# Minibinder variants against a halobacterial TrkA C-terminal domain

The target was a TrkA C-terminal domain-containing protein from Halobacteria; the sequence used may represent a single domain of it.

Target sequence: MLSLAAVNGRMLASIVLEEEILSPGTQLKLVRTTALGAVGTSLADADIRNRTGCTVVAAERDGKVVTNPEASFVVEADDELVVAGTDENISRFQRQFVS

The site lay mainly on the target's strands, where hydrophobic L30, V57, V65, V82 and A84 were joined by polar T55, E60 and T67. Loop residues L28 and N68 and helical R49 also contributed. The starting binder, an 85-residue minibinder, faced this surface with helices 1 and 4 and adjoining loops.

Starting sequence: SKKFIEELIINFLNILKDLFPDVEESKFDKAHKELEKTLDKSLDNVEKQKKIAEKIAGILGLKEYVKFIYQLLSLIIKVIKKANN

Backbone model:
């Protein structure tokens, strides 16, 4: 039996550590990350897709995972997000929202 | 429950619609029907999960993204399995 807290944290990390198959210009990745720069704003107001090219596919809060969070989802400091994007998308996300 | 699994199928497909906006809606309808038939039966069988990801990628015309689709499907399955415990 998997505990809720241990499963959530380790499951998200294991998903993003899978082997990559490189294709020119088309590789998508899932990355688990914090988003301290968006704390206190909704996903709609953070405007992540337009600002970075990333799509938020899941959020983890208090050991619970919400897939495809609503645009009204307000980011909190302890949230971890799973985002999808190319390497360039992820780099833009990290510069704007991580830290 | 069956309603919870259906909600996660919808979420999975909506994520793919956002990532691949050029894919025809009729292909997502076909993928939806396939997932309704197969997802609940695959929760404890990795080989079935891989086959589902390959089938969905084929239906959507996204064969070069099968690994990504499998990763996303695996996230959905982990959420389903946790809710069933």
């Amino acid at each position: 039996m998997l505990s809720l807290a241990a499963v959530n944290g380790r499951m998200l990390a294991s998903i993003v550590l899978e082997e990559e198959i490189l294709s020119p210009g088309t590789q998508l990745k899932l990355v688990r990350t914090t988003a301290l720069g968006a704390v206190g704003t909704s996903l709609a107001d953070a405007d992540i897709r337009n600002r970075t090219g990333c799509t938020v596919v899941a959020a983890e809060r208090d050991g619970k995972v919400v897939t495809n969070p609503e645009a009204s989802f307000v980011v909190e400091a302890d949230d971890e997000l799973v985002v999808a994007g190319t390497d360039e998308n992820i780099s833009r996300f990290q510069r704007q929202f991580v830290s | 429950s069956k309603k919870f699994i259906e909600e996660l199928i919808i979420n999975f497909l909506n994520i793919l619609k956002d990532l691949f906006p050029d894919v025809e809606e009729s292909k997502f309808d076909k993928a939806h029907k396939e997932l309704e038939k197969t997802l609940d039966k695959s929760l404890d069988n990795v080989e079935k999960q891989k086959k589902i990801a390959e089938k969905i990628a084929g239906i959507l015309g996204l064969k070069e993204y099968v690994k990504f689709i499998y990763q996303l499907l695996s996230l959905i399955i982990k959420v389903i399995k946790k809710a069933n415990n």

All structures and outcomes below were computational predictions, and none was measured in a laboratory. Each variant was made from, and compared with, the best design so far, termed the parent. Mutations always refer to the binder.

## 1. F68L

In binder helix 4, F68 rested on target L28, K29, L30 and A84. Replacing it with leucine left the prediction essentially unchanged, and the parent was kept. L68 no longer reached A84, but the binder shifted, bringing its Y65 against target Q27, its L75 against V82 and its K78 into a salt bridge with E60. These contacts may have offset the missing ring.

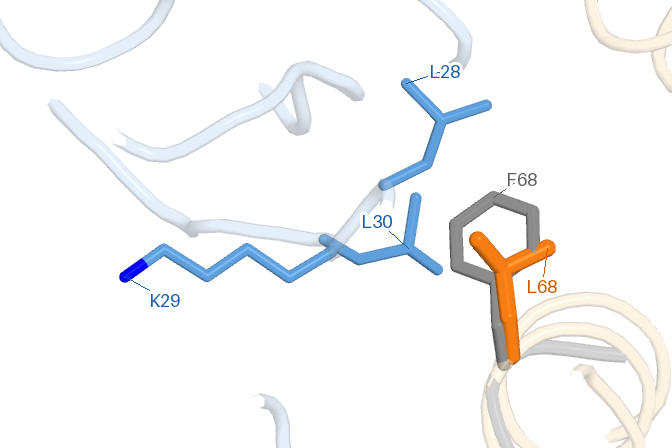
F68L near target L28, K29 and L30, with the old binder laid onto the new pose; the old side chain is gray, the new one orange and target residues blue. Throughout, dashed lines are the polar contacts of just the one model drawn; only those that persist from model to model count as bonds in the text.

## 2. L19W

L19W enlarged a helix 1 residue that lay against target T55 and A84. A predicted loss followed. W19 kept those contacts, added L28 and G85 and hydrogen-bonded to T55, while binder I15 lost touch with target N68. The bulky indole may have disturbed the seating of helix 1.

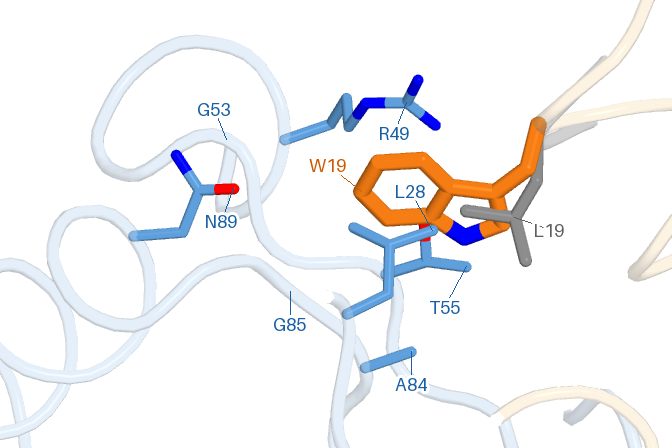
L19W with target L28, R49, T55, A84 and G85.

## 3. L72M

L72, in helix 4, only grazed target L30 and V57 before its change to methionine. The variant gave a predicted loss. M72 packed more fully on both residues, so the contacts did not explain the result; the cost of ordering a flexible side chain was one possibility.

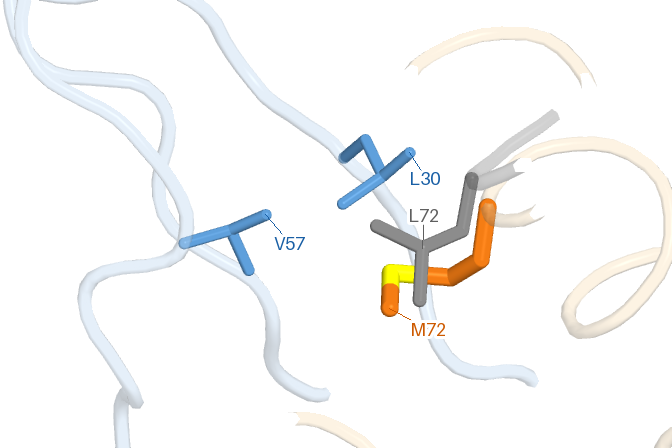
L72M with target L30 and V57.

## 4. L8F and L75E

This variant combined L8F in helix 1, where leucine touched target T67, with L75E in helix 4, where leucine brushed V57 and A58. The predicted loss was large. No reliable binding arrangement emerged, leaving the new contacts unknown. A carboxylate facing hydrophobic strand residues was a plausible cause, although the mutations were not separated.

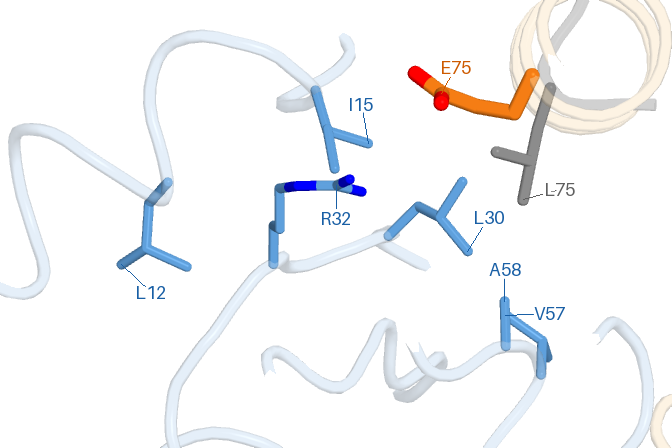
L75E in an uncertain pose, with target residues including L30, R32, V57 and A58.

## 5. K82A

K82A shortened a helix 4 lysine that made only glancing contact with target G63. The prediction hardly moved, and the parent stayed. Binder A82 had no consistent partner on the target, suggesting that the lysine had contributed little.

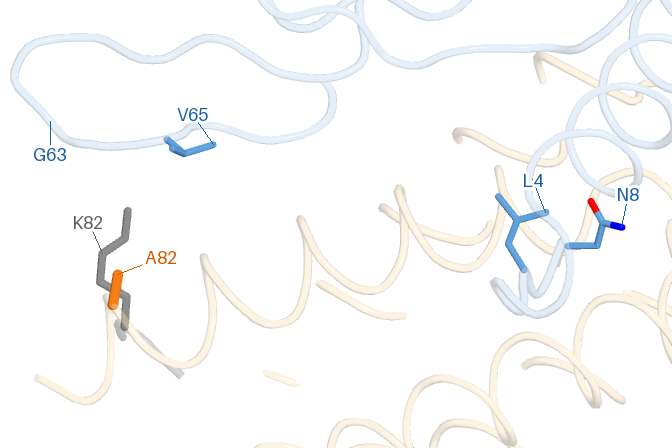
K82A with target L4, N8, G63 and V65.

## 6. N11D

Binder N11, in helix 1, hydrogen-bonded to target T67 and lay against N68. Changing it to aspartate produced a predicted gain, and this variant became the parent. D11 preserved both interactions and also packed against T67. A carboxylate, similar in size to the amide but a stronger hydrogen-bond acceptor, probably suited this polar patch.

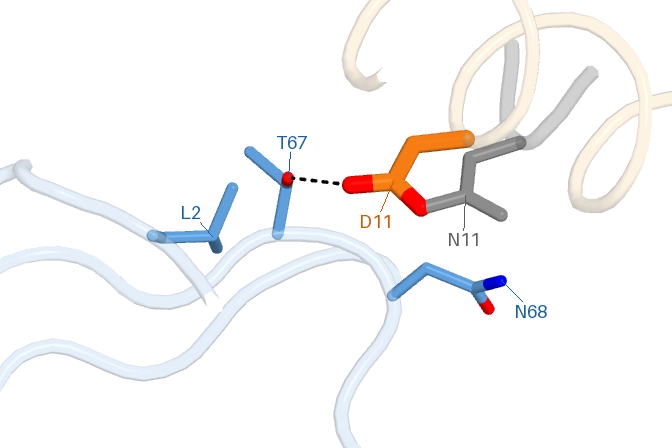
N11D with target L2, T67 and N68.

## 7. D18W

D18W placed tryptophan at a helix 1 position whose backbone hydrogen-bonded to target R49. The result was a predicted loss. W18 lay on R49, T55 and N68, but the binder moved and the hydrogen bond disappeared. A large ring apparently fitted this polar edge less well than a short polar side chain.

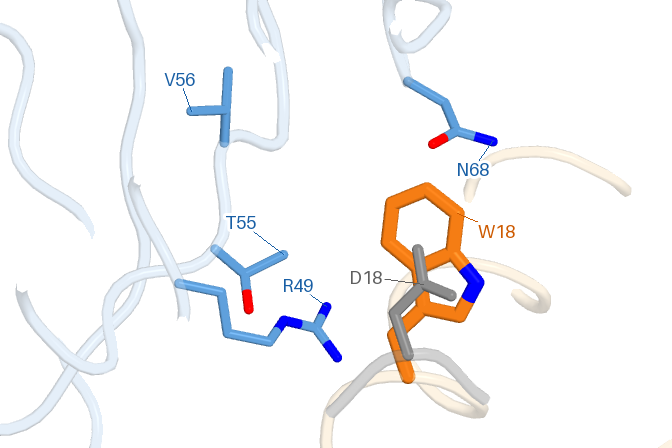
D18W with target R49, T55, V56 and N68.

## 8. F20L and K82M

F20L altered a loop residue resting on target L28, and K82M replaced the lysine, which in this parent skimmed target M11. Together they brought a predicted loss. L20 still touched L28 and M82 met V65, but the backbone hydrogen bond from binder D18 to R49 was gone. Since position 82 had tolerated alanine, removal of the ring at 20 was the likelier cause, though it was not tested alone.

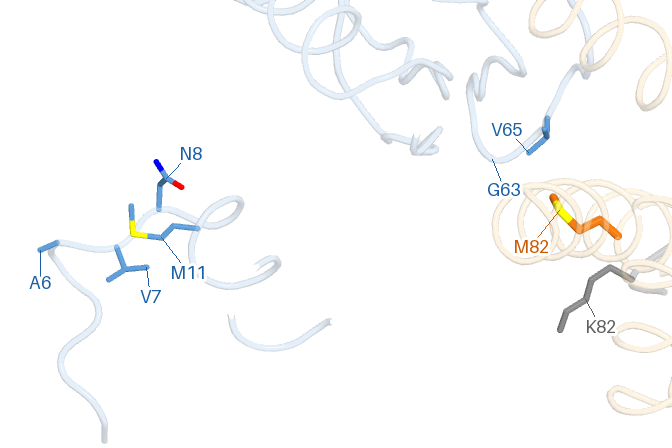
K82M with target residues including M11, G63 and V65.

## 9. F68L and K82Q

F68L again replaced the ring on target L28, K29, L30 and A84, now alongside K82Q at the lysine bordering M11. Neither a gain nor a loss was predicted, so the parent was retained. L68 gave up A84, while Q82 touched target K64 and hydrogen-bonded to the V65 backbone.

In the shifted pose, binder D18 traded its backbone hydrogen bond to R49 for a salt bridge, Y65 bonded to the target L28 backbone, and L75 packed on V82. Binder L8 and D11 stopped packing on T67. These exchanges seemed to cancel out.

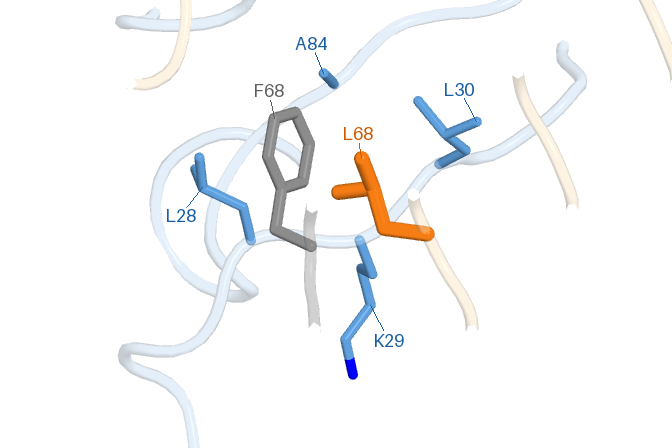
F68L with target L28, K29, L30 and A84.

## 10. L19I

Leucine 19, against target T55 and A84, was exchanged for its isomer isoleucine. This yielded a predicted gain and was carried forward. I19 packed on T55 alone, so added contact could not account for the result. Taken with L19W, it suggested that a compact shape mattered more here than reach.

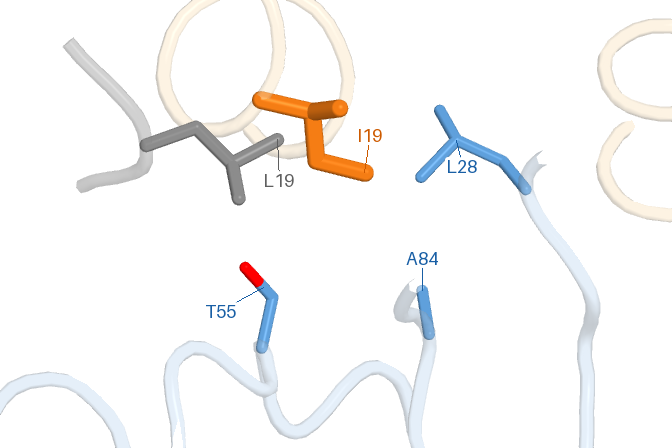
L19I with target L28, T55 and A84.

## 11. D18N and L75Y

D18N neutralized the residue whose backbone bonded to target R49, and L75Y replaced a leucine lying loosely over V57, A58 and V82. The pair gave a predicted gain, and both mutations entered the parent. N18 kept the R49 bond and added one to N68. Y75 packed on V57, A58 and V82 and hydrogen-bonded to E60.

The binder also shifted: I19 reached target A84 and L72 settled on L30, while L8 left T67 and D11 lost its packing on T67 and N68. Tyrosine plausibly suited a hydrophobic patch with an acidic rim, but neither mutation could be credited individually.

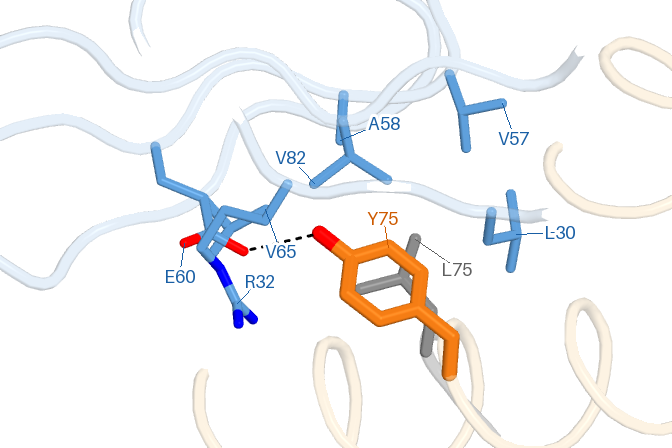
L75Y with target residues including V57, A58, E60 and V82.

## 12. L8K

Binder L8, by now without a consistent target contact, was changed to lysine. A predicted gain resulted, making this the new parent. K8 hydrogen-bonded to target T67, D11 regained its packing on T67 and N68, and L72 met V57. The N18 bond to N68 and the I19 contact with A84 were lost. Restoring contact with T67 may have steadied this end of helix 1.

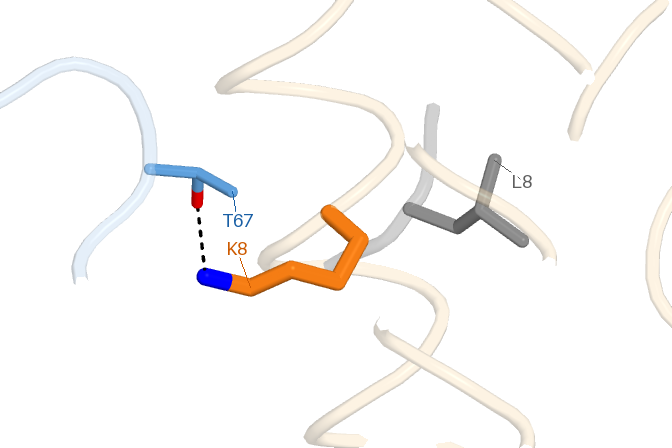
L8K with target T67.

## 13. L72W

L72W introduced an indole where leucine packed on target L30 and V57. The variant was predicted to be on a par with the parent and was not adopted. W72 kept both contacts and extended to T67. However, binder Y75 exchanged V57 for V65 and binder V79 lost T67, so the extra bulk appeared mainly to redistribute the packing.

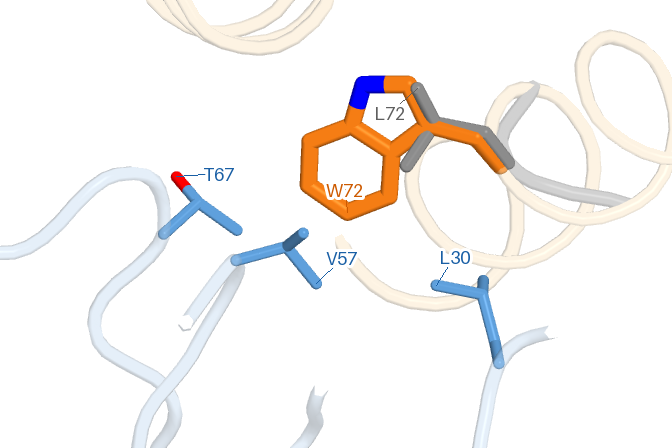
L72W with target L30, V57 and T67.

## 14. G58S

Binder G58, in helix 3, had no lasting contact with the target and was mutated to serine. No appreciable change was predicted, and glycine was retained. S58 likewise stayed clear of the target, consistent with a position outside the interface.

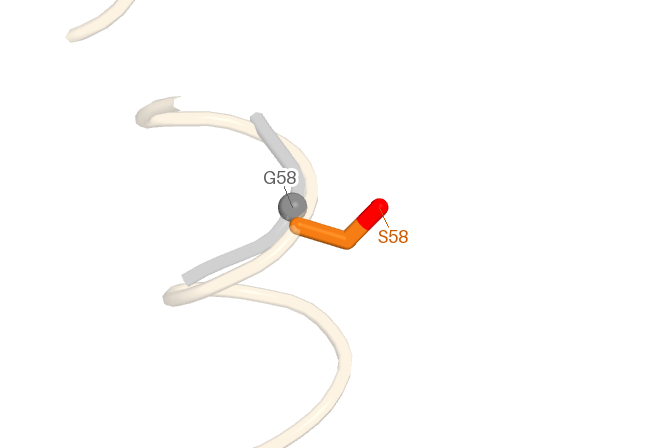
G58S, with no target residue near enough to be drawn.

## 15. K8Y

Tyrosine replaced K8, the helix 1 residue hydrogen-bonded to target T67. The prediction stayed level, so lysine remained. Y8 packed against T67 instead of bonding to it, suggesting that either kind of contact could serve. This tolerance of a ring also pointed toward L75E as the problem in variant 4, although the parents differed.

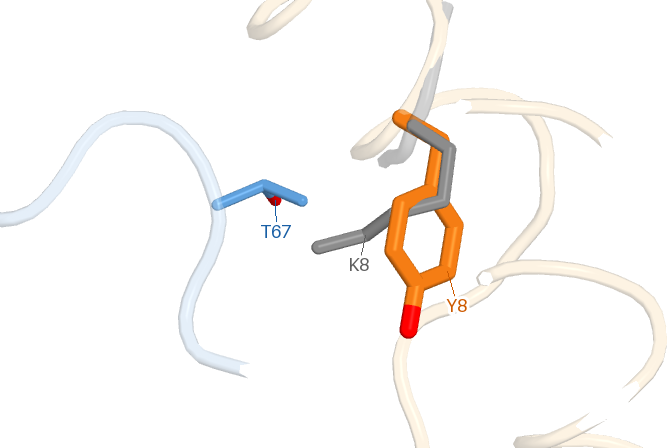
K8Y with target T67.

## 16. E64I and F68Y

E64I changed a loop glutamate lightly touching target G25 and T26, while F68Y added a hydroxyl to the ring on L28, K29, L30 and A84. The combination led to a predicted loss. I64 made no stable target contact, and Y68 lost K29. The hydroxyl may have been unwelcome on this largely nonpolar patch, or isoleucine may have suited the loop poorly; the two effects were not resolved.

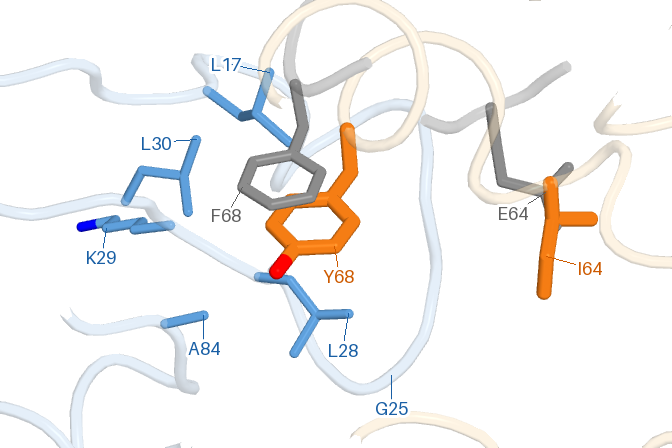
F68Y and E64I with target residues including G25, L28, K29, L30 and A84.

## 17. E64P and Y75D

E64P put proline in the loop beside target G25 and T26, and Y75D replaced the tyrosine that covered V57, A58 and V82 and bonded to E60. A large predicted loss ensued. The binder shifted, with P64 landing on target I21 and L22, D75 only brushing L30, and L72 leaving V57. Aspartate probably both stripped away hydrophobic packing and repelled E60, echoing variant 4, though proline could also have distorted the loop.

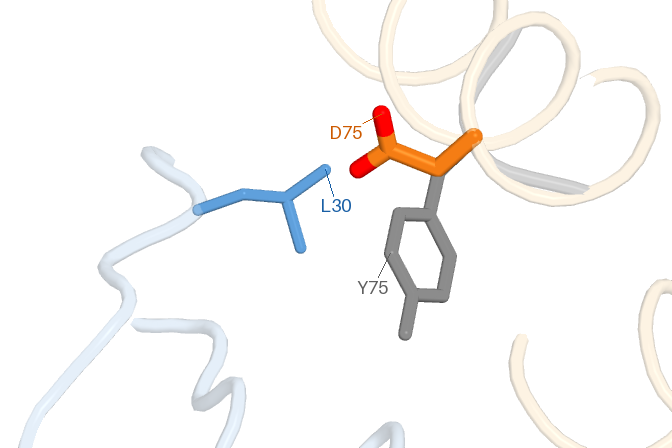
Y75D near target L30, with the old binder laid onto the new pose.

## Final design and target preferences

The best design was variant 12, carrying L8K, N11D, D18N, L19I and L75Y. It showed a large predicted gain over the starting binder, and its interface was modelled with confidence.

Final sequence: SKKFIEEKIIDFLNILKNIFPDVEESKFDKAHKELEKTLDKSLDNVEKQKKIAEKIAGILGLKEYVKFIYQLLSYIIKVIKKANN

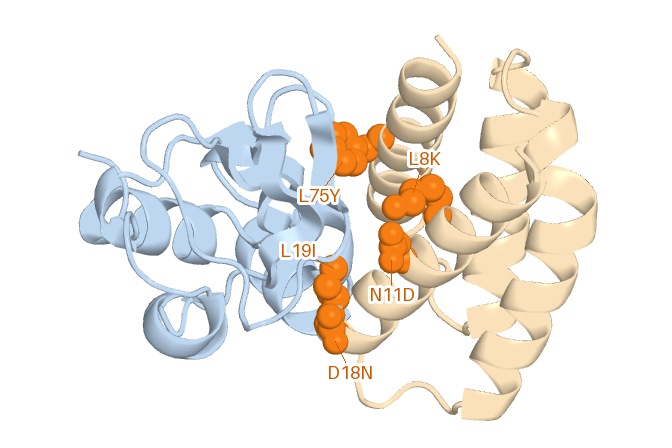
The final complex, with the target pale blue, the binder pale orange and side chains that differ from the start as orange spheres.

The predictions favored a hydrophobic center supplied mainly by helix 4. Binder F68 covered target L28, K29, L30 and A84, L72 lay on L30 and V57, and I76 and V79 met T67, with V79 also reaching V65. Y75 spanned V57, A58 and V82 and bonded to E60, although it was never tested alone. From the loops, binder F20 and Y65 packed on L28. Leucine at 68 and tryptophan at 72 were tolerated without benefit, and position 82 appeared permissive.

Along helix 1, the predictions favored aspartate at 11 and lysine or tyrosine at 8, all facing target T67. Binder I15 packed on V57 and N68, position 18 suited a short polar residue beside R49, and position 19 preferred isoleucine against T55. They disfavored tryptophan at 18 or 19, methionine at 72 and, on the evidence of paired mutations only, an acidic side chain at 75. Additional contacts alone were not enough to improve predicted binding.